# Tuning an antibody against SepF, side chain by side chain

The surface this antibody covers on SepF, a cell division protein from Actinomycetes, runs from a helix through a short loop and onto the neighbouring strands. The helix mixes nonpolar side chains with charged ones, while the strands offer aspartates, an arginine and more nonpolar groups.

The target sequence, which may be one domain of the protein: MADPRSFSDADARTSPADPLTPRPNPSMIKTLHPRDYNEALFVGHYYREGLPVIMDLTGLTDADAKPLVDFAAGLVLGLRGDMDRVAHKVFLLVPPGVVIDGALS

The starting antibody Fv: VH: EVQLVQSGAEVKKPGSSVKVSCKASGGTFEDDHISWVRQAPGQGLEWMGGIIPFFNSANYAQKFQGRVTITADESTSTAYMELSSLRSEDTAVYYCARLPTPYLRLRNAGDSWGQGTLVTVSS VL: NFMLTQPHSVSESPGKTVTISCTRSSGSIIENYKYWYQQRPGSAPTTVIYRDDKRRSGVPDRFSGSIDSSSNSASLTISGLKTEDEADYYCQSFDMSLSAVVFGGGTKLTVL

In silico complex, binder last:
Amino acid sequence: MADPRSFSDADARTSPADPLTPRPNPSMIKTLHPRDYNEALFVGHYYREGLPVIMDLTGLTDADAKPLVDFAAGLVLGLRGDMDRVAHKVFLLVPPGVVIDGALS
Amino acid sequence: EVQLVQSGAEVKKPGSSVKVSCKASGGTFEDDHISWVRQAPGQGLEWMGGIIPFFNSANYAQKFQGRVTITADESTSTAYMELSSLRSEDTAVYYCARLPTPYLRLRNAGDSWGQGTLVTVSS
Amino acid sequence: NFMLTQPHSVSESPGKTVTISCTRSSGSIIENYKYWYQQRPGSAPTTVIYRDDKRRSGVPDRFSGSIDSSSNSASLTISGLKTEDEADYYCQSFDMSLSAVVFGGGTKLTVL
Repeated sequence: MADPRSFSDADARTSPADPLTPRPNPSMIKTLHPRDYNEALFVGHYYREGLPVIMDLTGLTDADAKPLVDFAAGLVLGLRGDMDRVAHKVFLLVPPGVVIDGALS
Repeated sequence: EVQLVQSGAEVKKPGSSVKVSCKASGGTFEDDHISWVRQAPGQGLEWMGGIIPFFNSANYAQKFQGRVTITADESTSTAYMELSSLRSEDTAVYYCARLPTPYLRLRNAGDSWGQGTLVTVSS
Repeated sequence: NFMLTQPHSVSESPGKTVTISCTRSSGSIIENYKYWYQQRPGSAPTTVIYRDDKRRSGVPDRFSGSIDSSSNSASLTISGLKTEDEADYYCQSFDMSLSAVVFGGGTKLTVL
């Protein structure tokens, strides 16, 4: 149990349920690879917990990615956070009051 | 910083079309949200539409639906606005701008504006 | 969709304080950020306030932005007015349902 990477490192799609961890470590950045709107709900879950989220959509066509980007944009706006594109189809969602150095470059 | 440089002034006849270019320089273009805003003499700012070049997806103000086409060429870092069926009331300065959207956070807190392109429609 | 309504003009003397309102016609003012632009004659607009209340780099601290939920409005306040503040001022927001930018009608500020 000492390595957080063994439980929720980067792929929320392979670990859809997280009933025993009600609040992620605020110093972590959660990387998720949602493939559809149902999997995008995990982006909303971790973001509302105050965790910065990387949403990696590189496995999707632009047409399939756009609704998920729209979802993320609405989420961050509603909570007064920020969103950046850090690479092609890779987005960083920053909760309010959190500063991520290098996310603005 | 990204700087936006627009094509030069144009004089057009009613019923014709105009295409204004907006070239980004001094930075990257591919994740910018480029908007087109016009201003008739003595009037306020009027948003016409905008595009995210990455998605190649444009949204238009209802007033301009059917007359305006906004496109972008990521390879040349250039956005375009074409307005058709020109009338005298289309005489205005046309700006391109990186305006804030909920999609992407902009450096320097929100905007870069082109210098404006005067389009005069007269017979 | 909504409109942002500003007074057509305001005027005040140097050294005084002016407040320019920006009222949203439907839906809540807090649903989206507000932005304020300054435009001098013959020039493109420039940002003075972003995300409701933050000043762009280089903007004097006598410029401030605020939101008032009870009047469903945003405000640009300029204290210690100077003659160089004479300009047109626009508020702006975003309509997520239409993916559209919304500008206020603009306010001409005259400094006597």

Binder residues are labelled heavy or light, and numbering runs sequentially along each chain. Every structure and every effect on binding described here is computed, and none is measured.

At the start, heavy CDR-H3 spans the target's helix and the strand that follows it. Heavy E30 and D31 pair with target R85, while light CDR-L1 rests against target L77.

## Round 1: heavy F55Y and Y103A, light R51K and D52G

Problem: What do heavy F55Y and Y103A do together with light R51K and D52G?

Solution: The variant underperforms in silico and is dropped. Beforehand, heavy F55 lies against target K66 and V69, and heavy Y103 touches target A73 and hydrogen bonds to D70. Light R51 forms a salt bridge with target D82, and light D52 grazes target R80. The variant cannot be placed reliably, so losing the heavy Y103 ring is only one plausible cause.

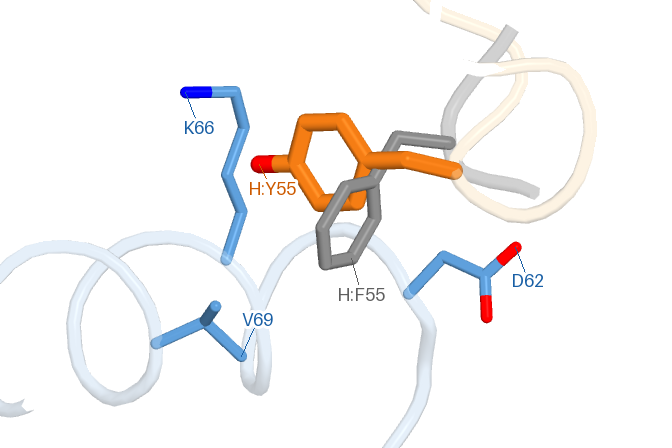
Heavy F55Y overlaid on the earlier pose near target D62, K66 and V69, with the old side chain gray, the new one orange and target residues blue. These views use one predicted model apiece and draw its polar contacts as dashes; the text follows the consensus of the predictions, so the two can differ.

## Round 2: heavy D31G, light N32S

Problem: How does the design respond to heavy D31G and light N32S?

Solution: The modelled interface deteriorates, so the starting design stays. Heavy D31 ordinarily pairs with target R85, and light N32 rests on target L77. No dependable pose emerges, but glycine cannot supply that salt bridge, which may explain the loss.

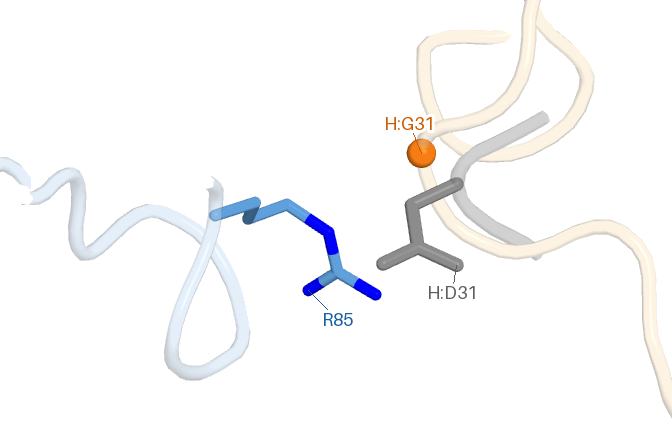
Heavy D31G overlaid on the earlier pose beside target R85.

## Round 3: heavy R105S

Problem: What happens when heavy R105S shortens a CDR-H3 side chain?

Solution: It underperforms in silico and is not kept. Heavy R105 forms salt bridges with target D82 and D84, and its backbone bonds to target M83. The variant's placement is uncertain, but serine presumably leaves this acidic patch short of positive charge.

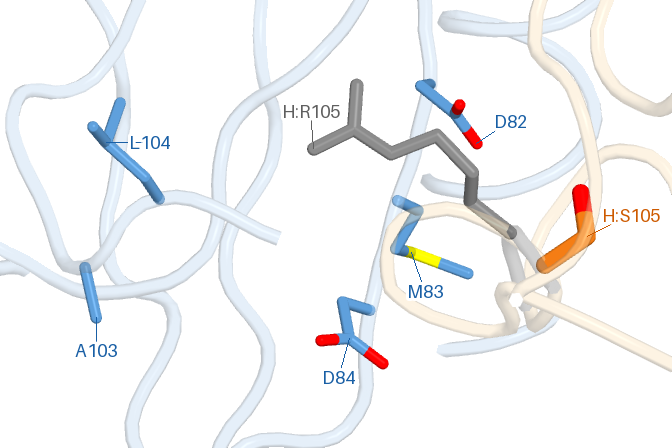
Heavy R105S near target D82, M83 and D84.

## Round 4: heavy P53I and R105S, light Y33R and K34I

Problem: How do heavy P53I and R105S fare alongside light Y33R and K34I?

Solution: The modelled interface improves, making this the best design so far. Light Y33 lay against target L77. Its replacement arginine forms a salt bridge with target D82 and hydrogen bonds to the backbone of R80 and G81, despite R80's like charge.

Heavy S105 hydrogen bonds to target D82 and M83, heavy L106 gains a backbone bond to target M83, and heavy R107 pairs with target D84. Both aspartates thus have new arginine partners, which probably explains why serine now fits. Heavy position 53 and light position 34 make no lasting target contact before or after, though indirect effects are possible.

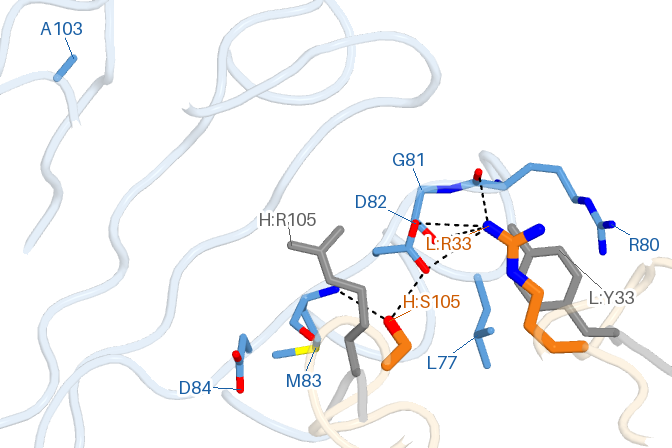
Heavy R105S and light Y33R with target L77 and R80 through D84.

## Round 5: heavy S105R

Problem: What does heavy S105R, a return to the original residue, do here?

Solution: The modelled interface deteriorates sharply, and serine stays. Heavy S105 bonds to target D82 and M83, whereas the arginine variant has no trustworthy pose. The preference of round 3 has reversed, perhaps because a long, positive side chain now competes with light R33 around target D82.

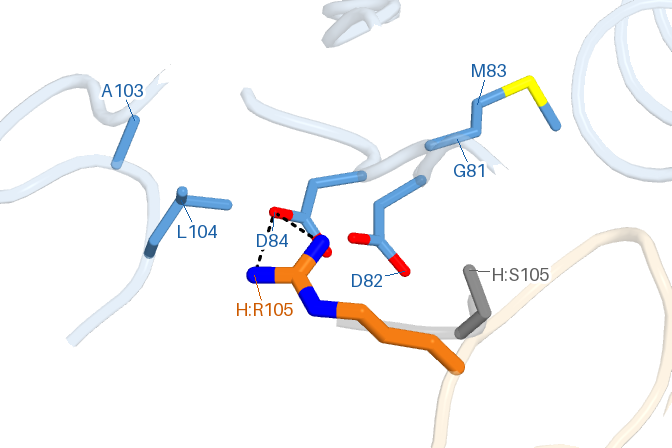
Heavy S105R beside target G81 through D84.

## Round 6: light N32S

Problem: What is the effect of light N32S alone?

Solution: It outperforms the best design so far in silico and is carried forward. Asparagine rests on target L77, while the smaller serine only brushes target L77 and R80. These contacts do not explain the gain.

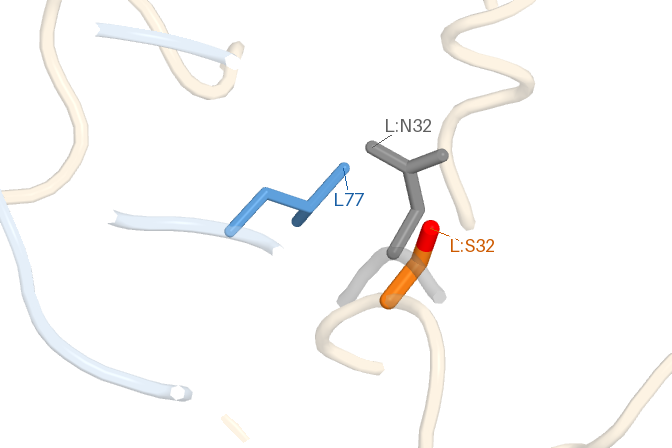
Light N32S beside target L77.

## Round 7: heavy P102V, Y103M and R107W, light R33D

Problem: What follows from heavy P102V, Y103M and R107W plus light R33D?

Solution: The variant underperforms by a wide margin in silico and is discarded. Heavy P102 and Y103 normally cover target V69, D70, A73 and L77, while heavy R107 and light R33 pair with target D84 and D82. The new arrangement is unresolved. Removing both positive charges and putting an acid near target D82 is a likely cost, though no change is isolated.

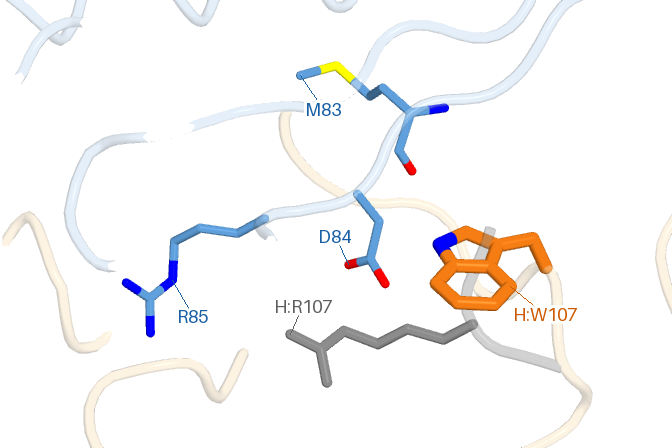
Heavy R107W overlaid on the earlier pose near target M83, D84 and R85.

## Round 8: heavy F54E

Problem: How does heavy F54E, an acid in place of a CDR-H2 ring, compare?

Solution: The modelled interface holds about level, and phenylalanine stays. The ring lies against target R85 and F91. Glutamate instead forms a salt bridge with target R85 and hydrogen bonds to H88 and the K89 backbone, while heavy F55 picks up target F91. Polar contacts appear to compensate for the lost aromatic packing.

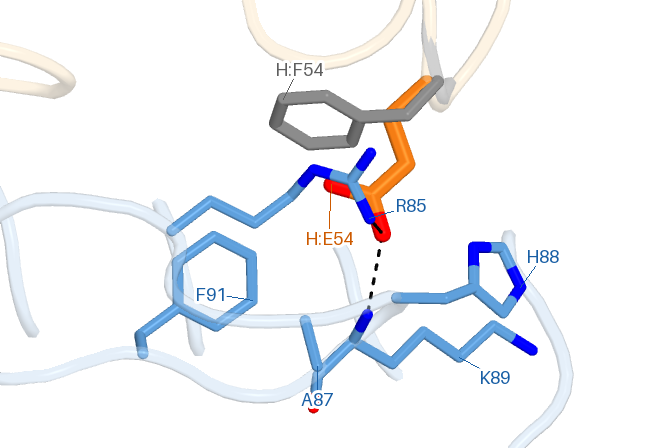
Heavy F54E among target R85, H88, K89 and F91.

## Round 9: heavy L106M

Problem: What does heavy L106M do in CDR-H3?

Solution: Performance in silico is about the same, so leucine remains. Both residues nestle against target D82, M83, D84 and V94 and keep the backbone bond to M83. Methionine also reaches target L104, and light M96 gains target G74, but the extra contact brings no clear benefit.

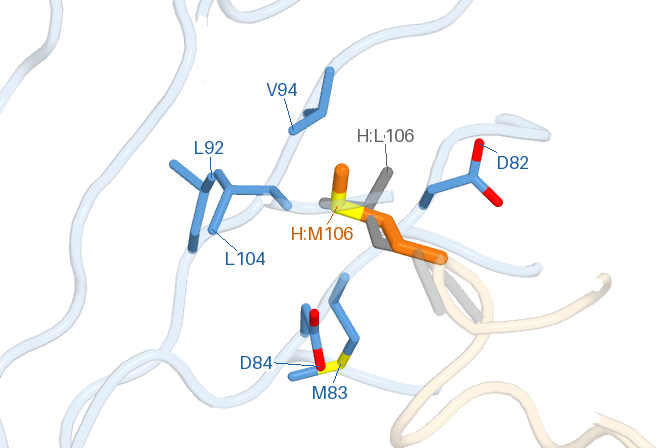
Heavy L106M with target D82, M83, D84, V94 and L104.

## Round 10: heavy L104F and A109R

Problem: Where do heavy L104F and A109R take the design?

Solution: The modelled interface improves, and both are kept. Heavy L104 sat against target D84, whereas phenylalanine only skims target M83, D84 and R85. Heavy position 109 has no steady contact with either side chain here. Elsewhere, light S32 gains a backbone hydrogen bond to target R80, and light M96 meets target G74. The benefit may be indirect, and neither change can claim it alone.

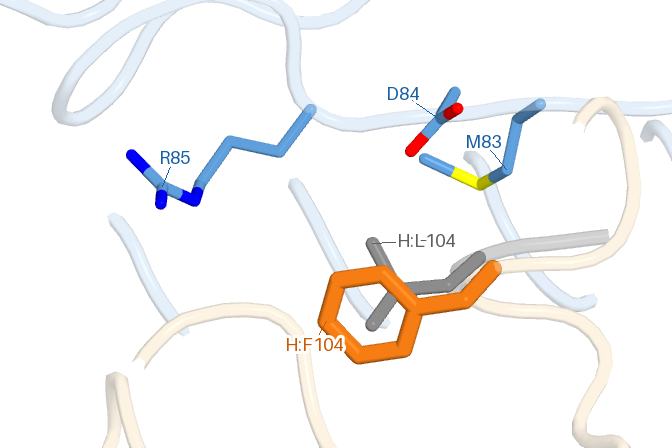
Heavy L104F near target M83, D84 and R85.

## Round 11: light E31Q and S99K

Problem: What comes of combining light E31Q and S99K?

Solution: The pair outperforms the best design so far in silico and is adopted. In CDR-L3, light K99 forms a salt bridge with target D70, where serine had no stable partner. Light position 31 grazes target L77 and R80 either way, and light M96 loses its packing against target L77. The new charge pair is the likeliest explanation, although it is not tested separately.

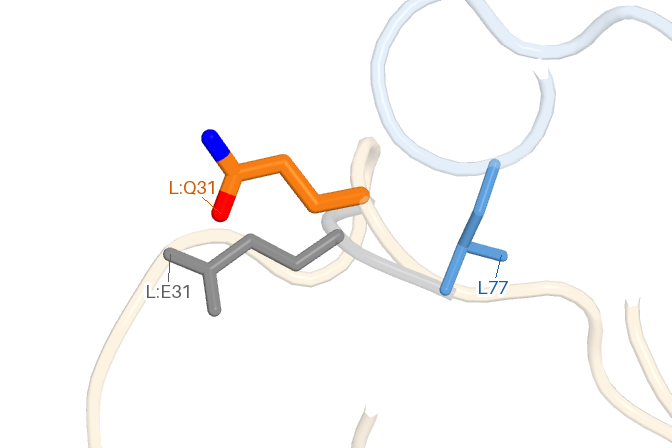
Light E31Q near target L77.

## Round 12: heavy N108Q, light I30R

Problem: How do heavy N108Q and light I30R affect the design?

Solution: The modelled interface is about as good as before, and neither is retained. Heavy position 108 makes no steady contact in either form. Light position 30 bonds to target R80 through its backbone, which arginine preserves while bringing like charges together. Light R33 gains a bond to the target G81 backbone, possibly offsetting that repulsion.

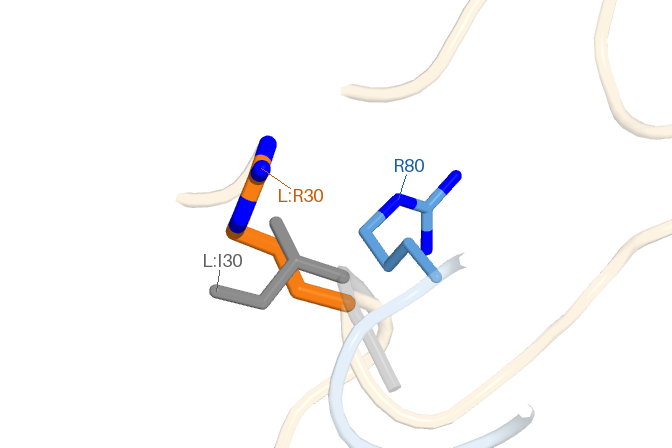
Light I30R beside target R80.

## Round 13: light I30R and R33Y

Problem: What if light I30R comes with light R33Y?

Solution: This combination underperforms in silico and is set aside. Light R30 again keeps its backbone bond and sits near the positive target R80. Light Y33 touches target L77 and R80 and bonds to the loop's backbone, but cannot replace the salt bridge to target D82. Backbone bonds from heavy R107 to target D84 and from light S32 to target R80 also disappear. Since round 12 tolerates light I30R, suspicion falls on losing light R33.

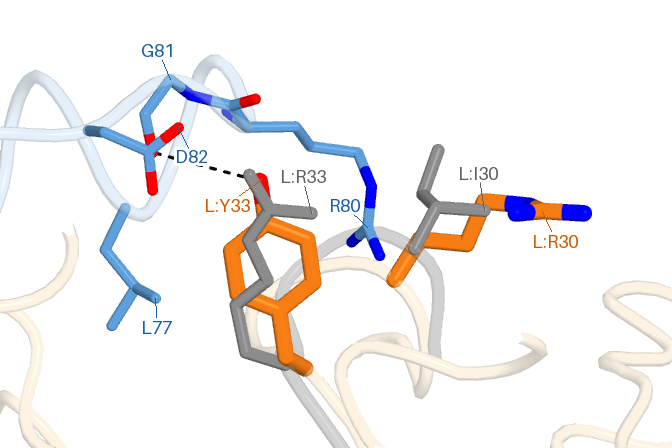
Light R33Y and I30R with target L77, R80, G81 and D82.

## Round 14: light R56P

Problem: What does light R56P do in CDR-L2?

Solution: The variant roughly ties in silico, so arginine stays. Neither residue engages the target steadily. Heavy S57 loses contact with target K66, at no evident cost.

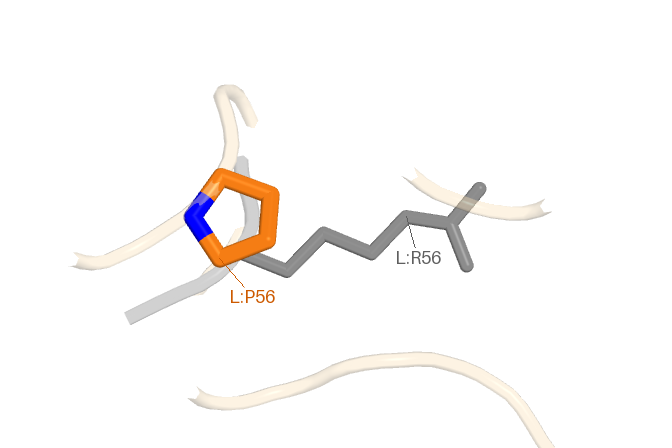
Light R56P, with no target residue close enough to draw.

## Round 15: heavy F55Y and L106M

Problem: How do heavy F55Y and L106M behave together?

Solution: The modelled interface deteriorates, and both are dropped. Heavy Y55 keeps target A65, K66 and V69 but loses D62. Heavy M106 preserves leucine's contacts, and light R33 gains a bond to the target G81 backbone. Methionine is neutral in the earlier setting of round 9, which suggests that tyrosine's added hydroxyl fits poorly against the helix.

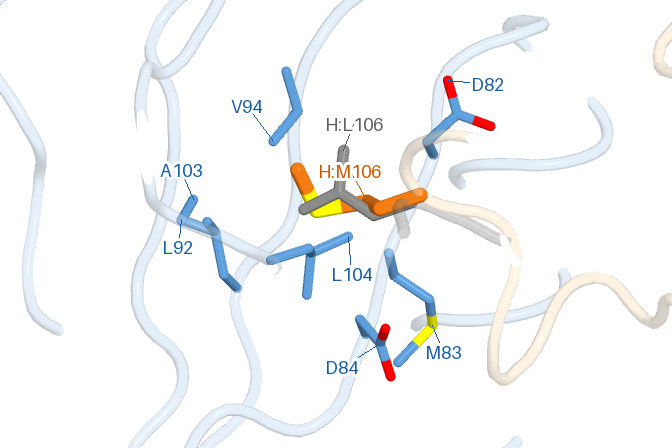
Heavy L106M among target D82, M83, D84, L92, V94 and L104.

## Round 16: light R33Y and M96L

Problem: What results from light R33Y with light M96L?

Solution: The design underperforms heavily in silico, and neither change survives. Light Y33 bonds to the backbone of target R80 and G81, but the D82 salt bridge and this position's L77 contact are gone. Light L96 keeps target A73 and G74 while trading D70 for L77. The drop exceeds that of round 13, so both changes may contribute.

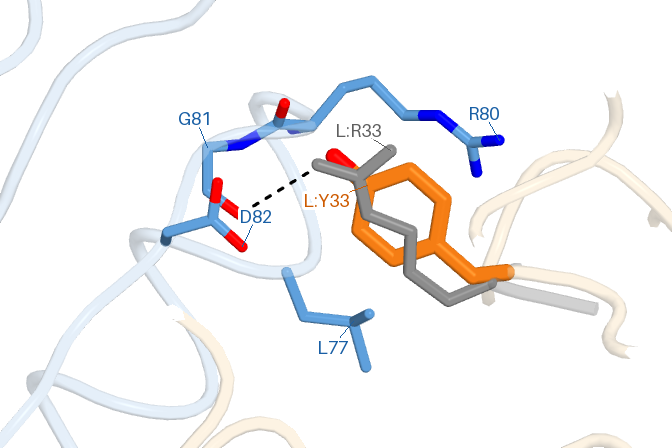
Light R33Y near target L77, R80, G81 and D82.

## Round 17: light I30R and M96L

Problem: How does light M96L fare when paired with light I30R?

Solution: The modelled interface deteriorates, leaving the best design so far in place. Light L96 touches target A73 and L77, giving up D70 and G74. Light R30 keeps its backbone bond but now presses against the like-charged target R80. Contacts also vanish between heavy F55 and target D62, heavy S57 and target K66, and light S32 and target R80. Branched leucine may follow the helix less well than flexible methionine, though charge repulsion could share the blame.

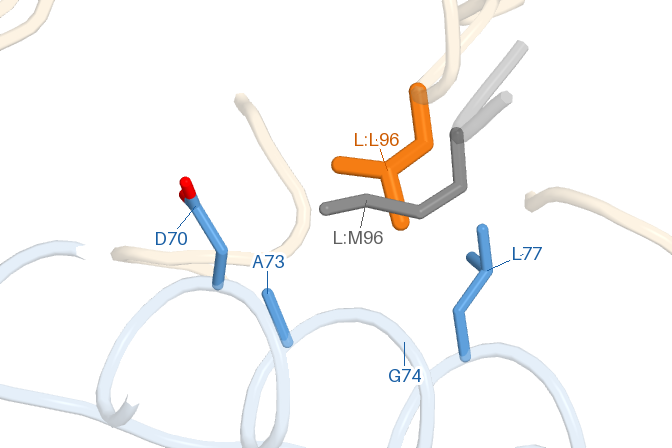
Light M96L with target D70, A73, G74 and L77.

## The resulting design

The best design overall comes from round 11 and far outperforms the start in silico. It carries heavy P53I, L104F, R105S and A109R, with light E31Q, N32S, Y33R, K34I and S99K.

Its sequence: VH: EVQLVQSGAEVKKPGSSVKVSCKASGGTFEDDHISWVRQAPGQGLEWMGGIIIFFNSANYAQKFQGRVTITADESTSTAYMELSSLRSEDTAVYYCARLPTPYFSLRNRGDSWGQGTLVTVSS VL: NFMLTQPHSVSESPGKTVTISCTRSSGSIIQSRIYWYQQRPGSAPTTVIYRDDKRRSGVPDRFSGSIDSSSNSASLTISGLKTEDEADYYCQSFDMSLKAVVFGGGTKLTVL

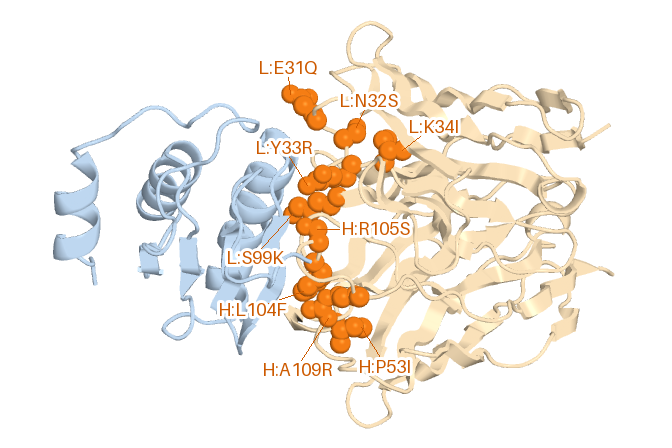
The final complex, with the target pale blue, the binder pale orange and side chains that differ from the start as orange spheres.

## What SepF wants from a binder

The predictions favor positive partners for the target's aspartates: light R33 for D82, heavy R107 for D84 (joined in the final model by heavy R109), and light K99 for D70. The target's arginines take acids in turn, with heavy E30 and D31 at R85 and light D52 at R80.

Along the strand, the models favor backbone pairing of heavy S105 and L106 with target M83. The small serine is preferred only alongside the other round 4 changes, where other arginines serve the neighbouring aspartates. Heavy position 106 accepts leucine or methionine, and heavy position 54 accepts phenylalanine or glutamate.

On the helix, the favored cover is largely nonpolar: heavy F55, P102 and Y103 and light M96, with the tyrosine also bonding to target D70. Near the helix's end, serine is preferred to asparagine at light position 32.

The predictions argue against restoring heavy R105 alongside light R33, and against stripping the charge from light R33. Heavy D31G, F55Y and Y103A and light M96L also warrant caution, although each is tested only in combination.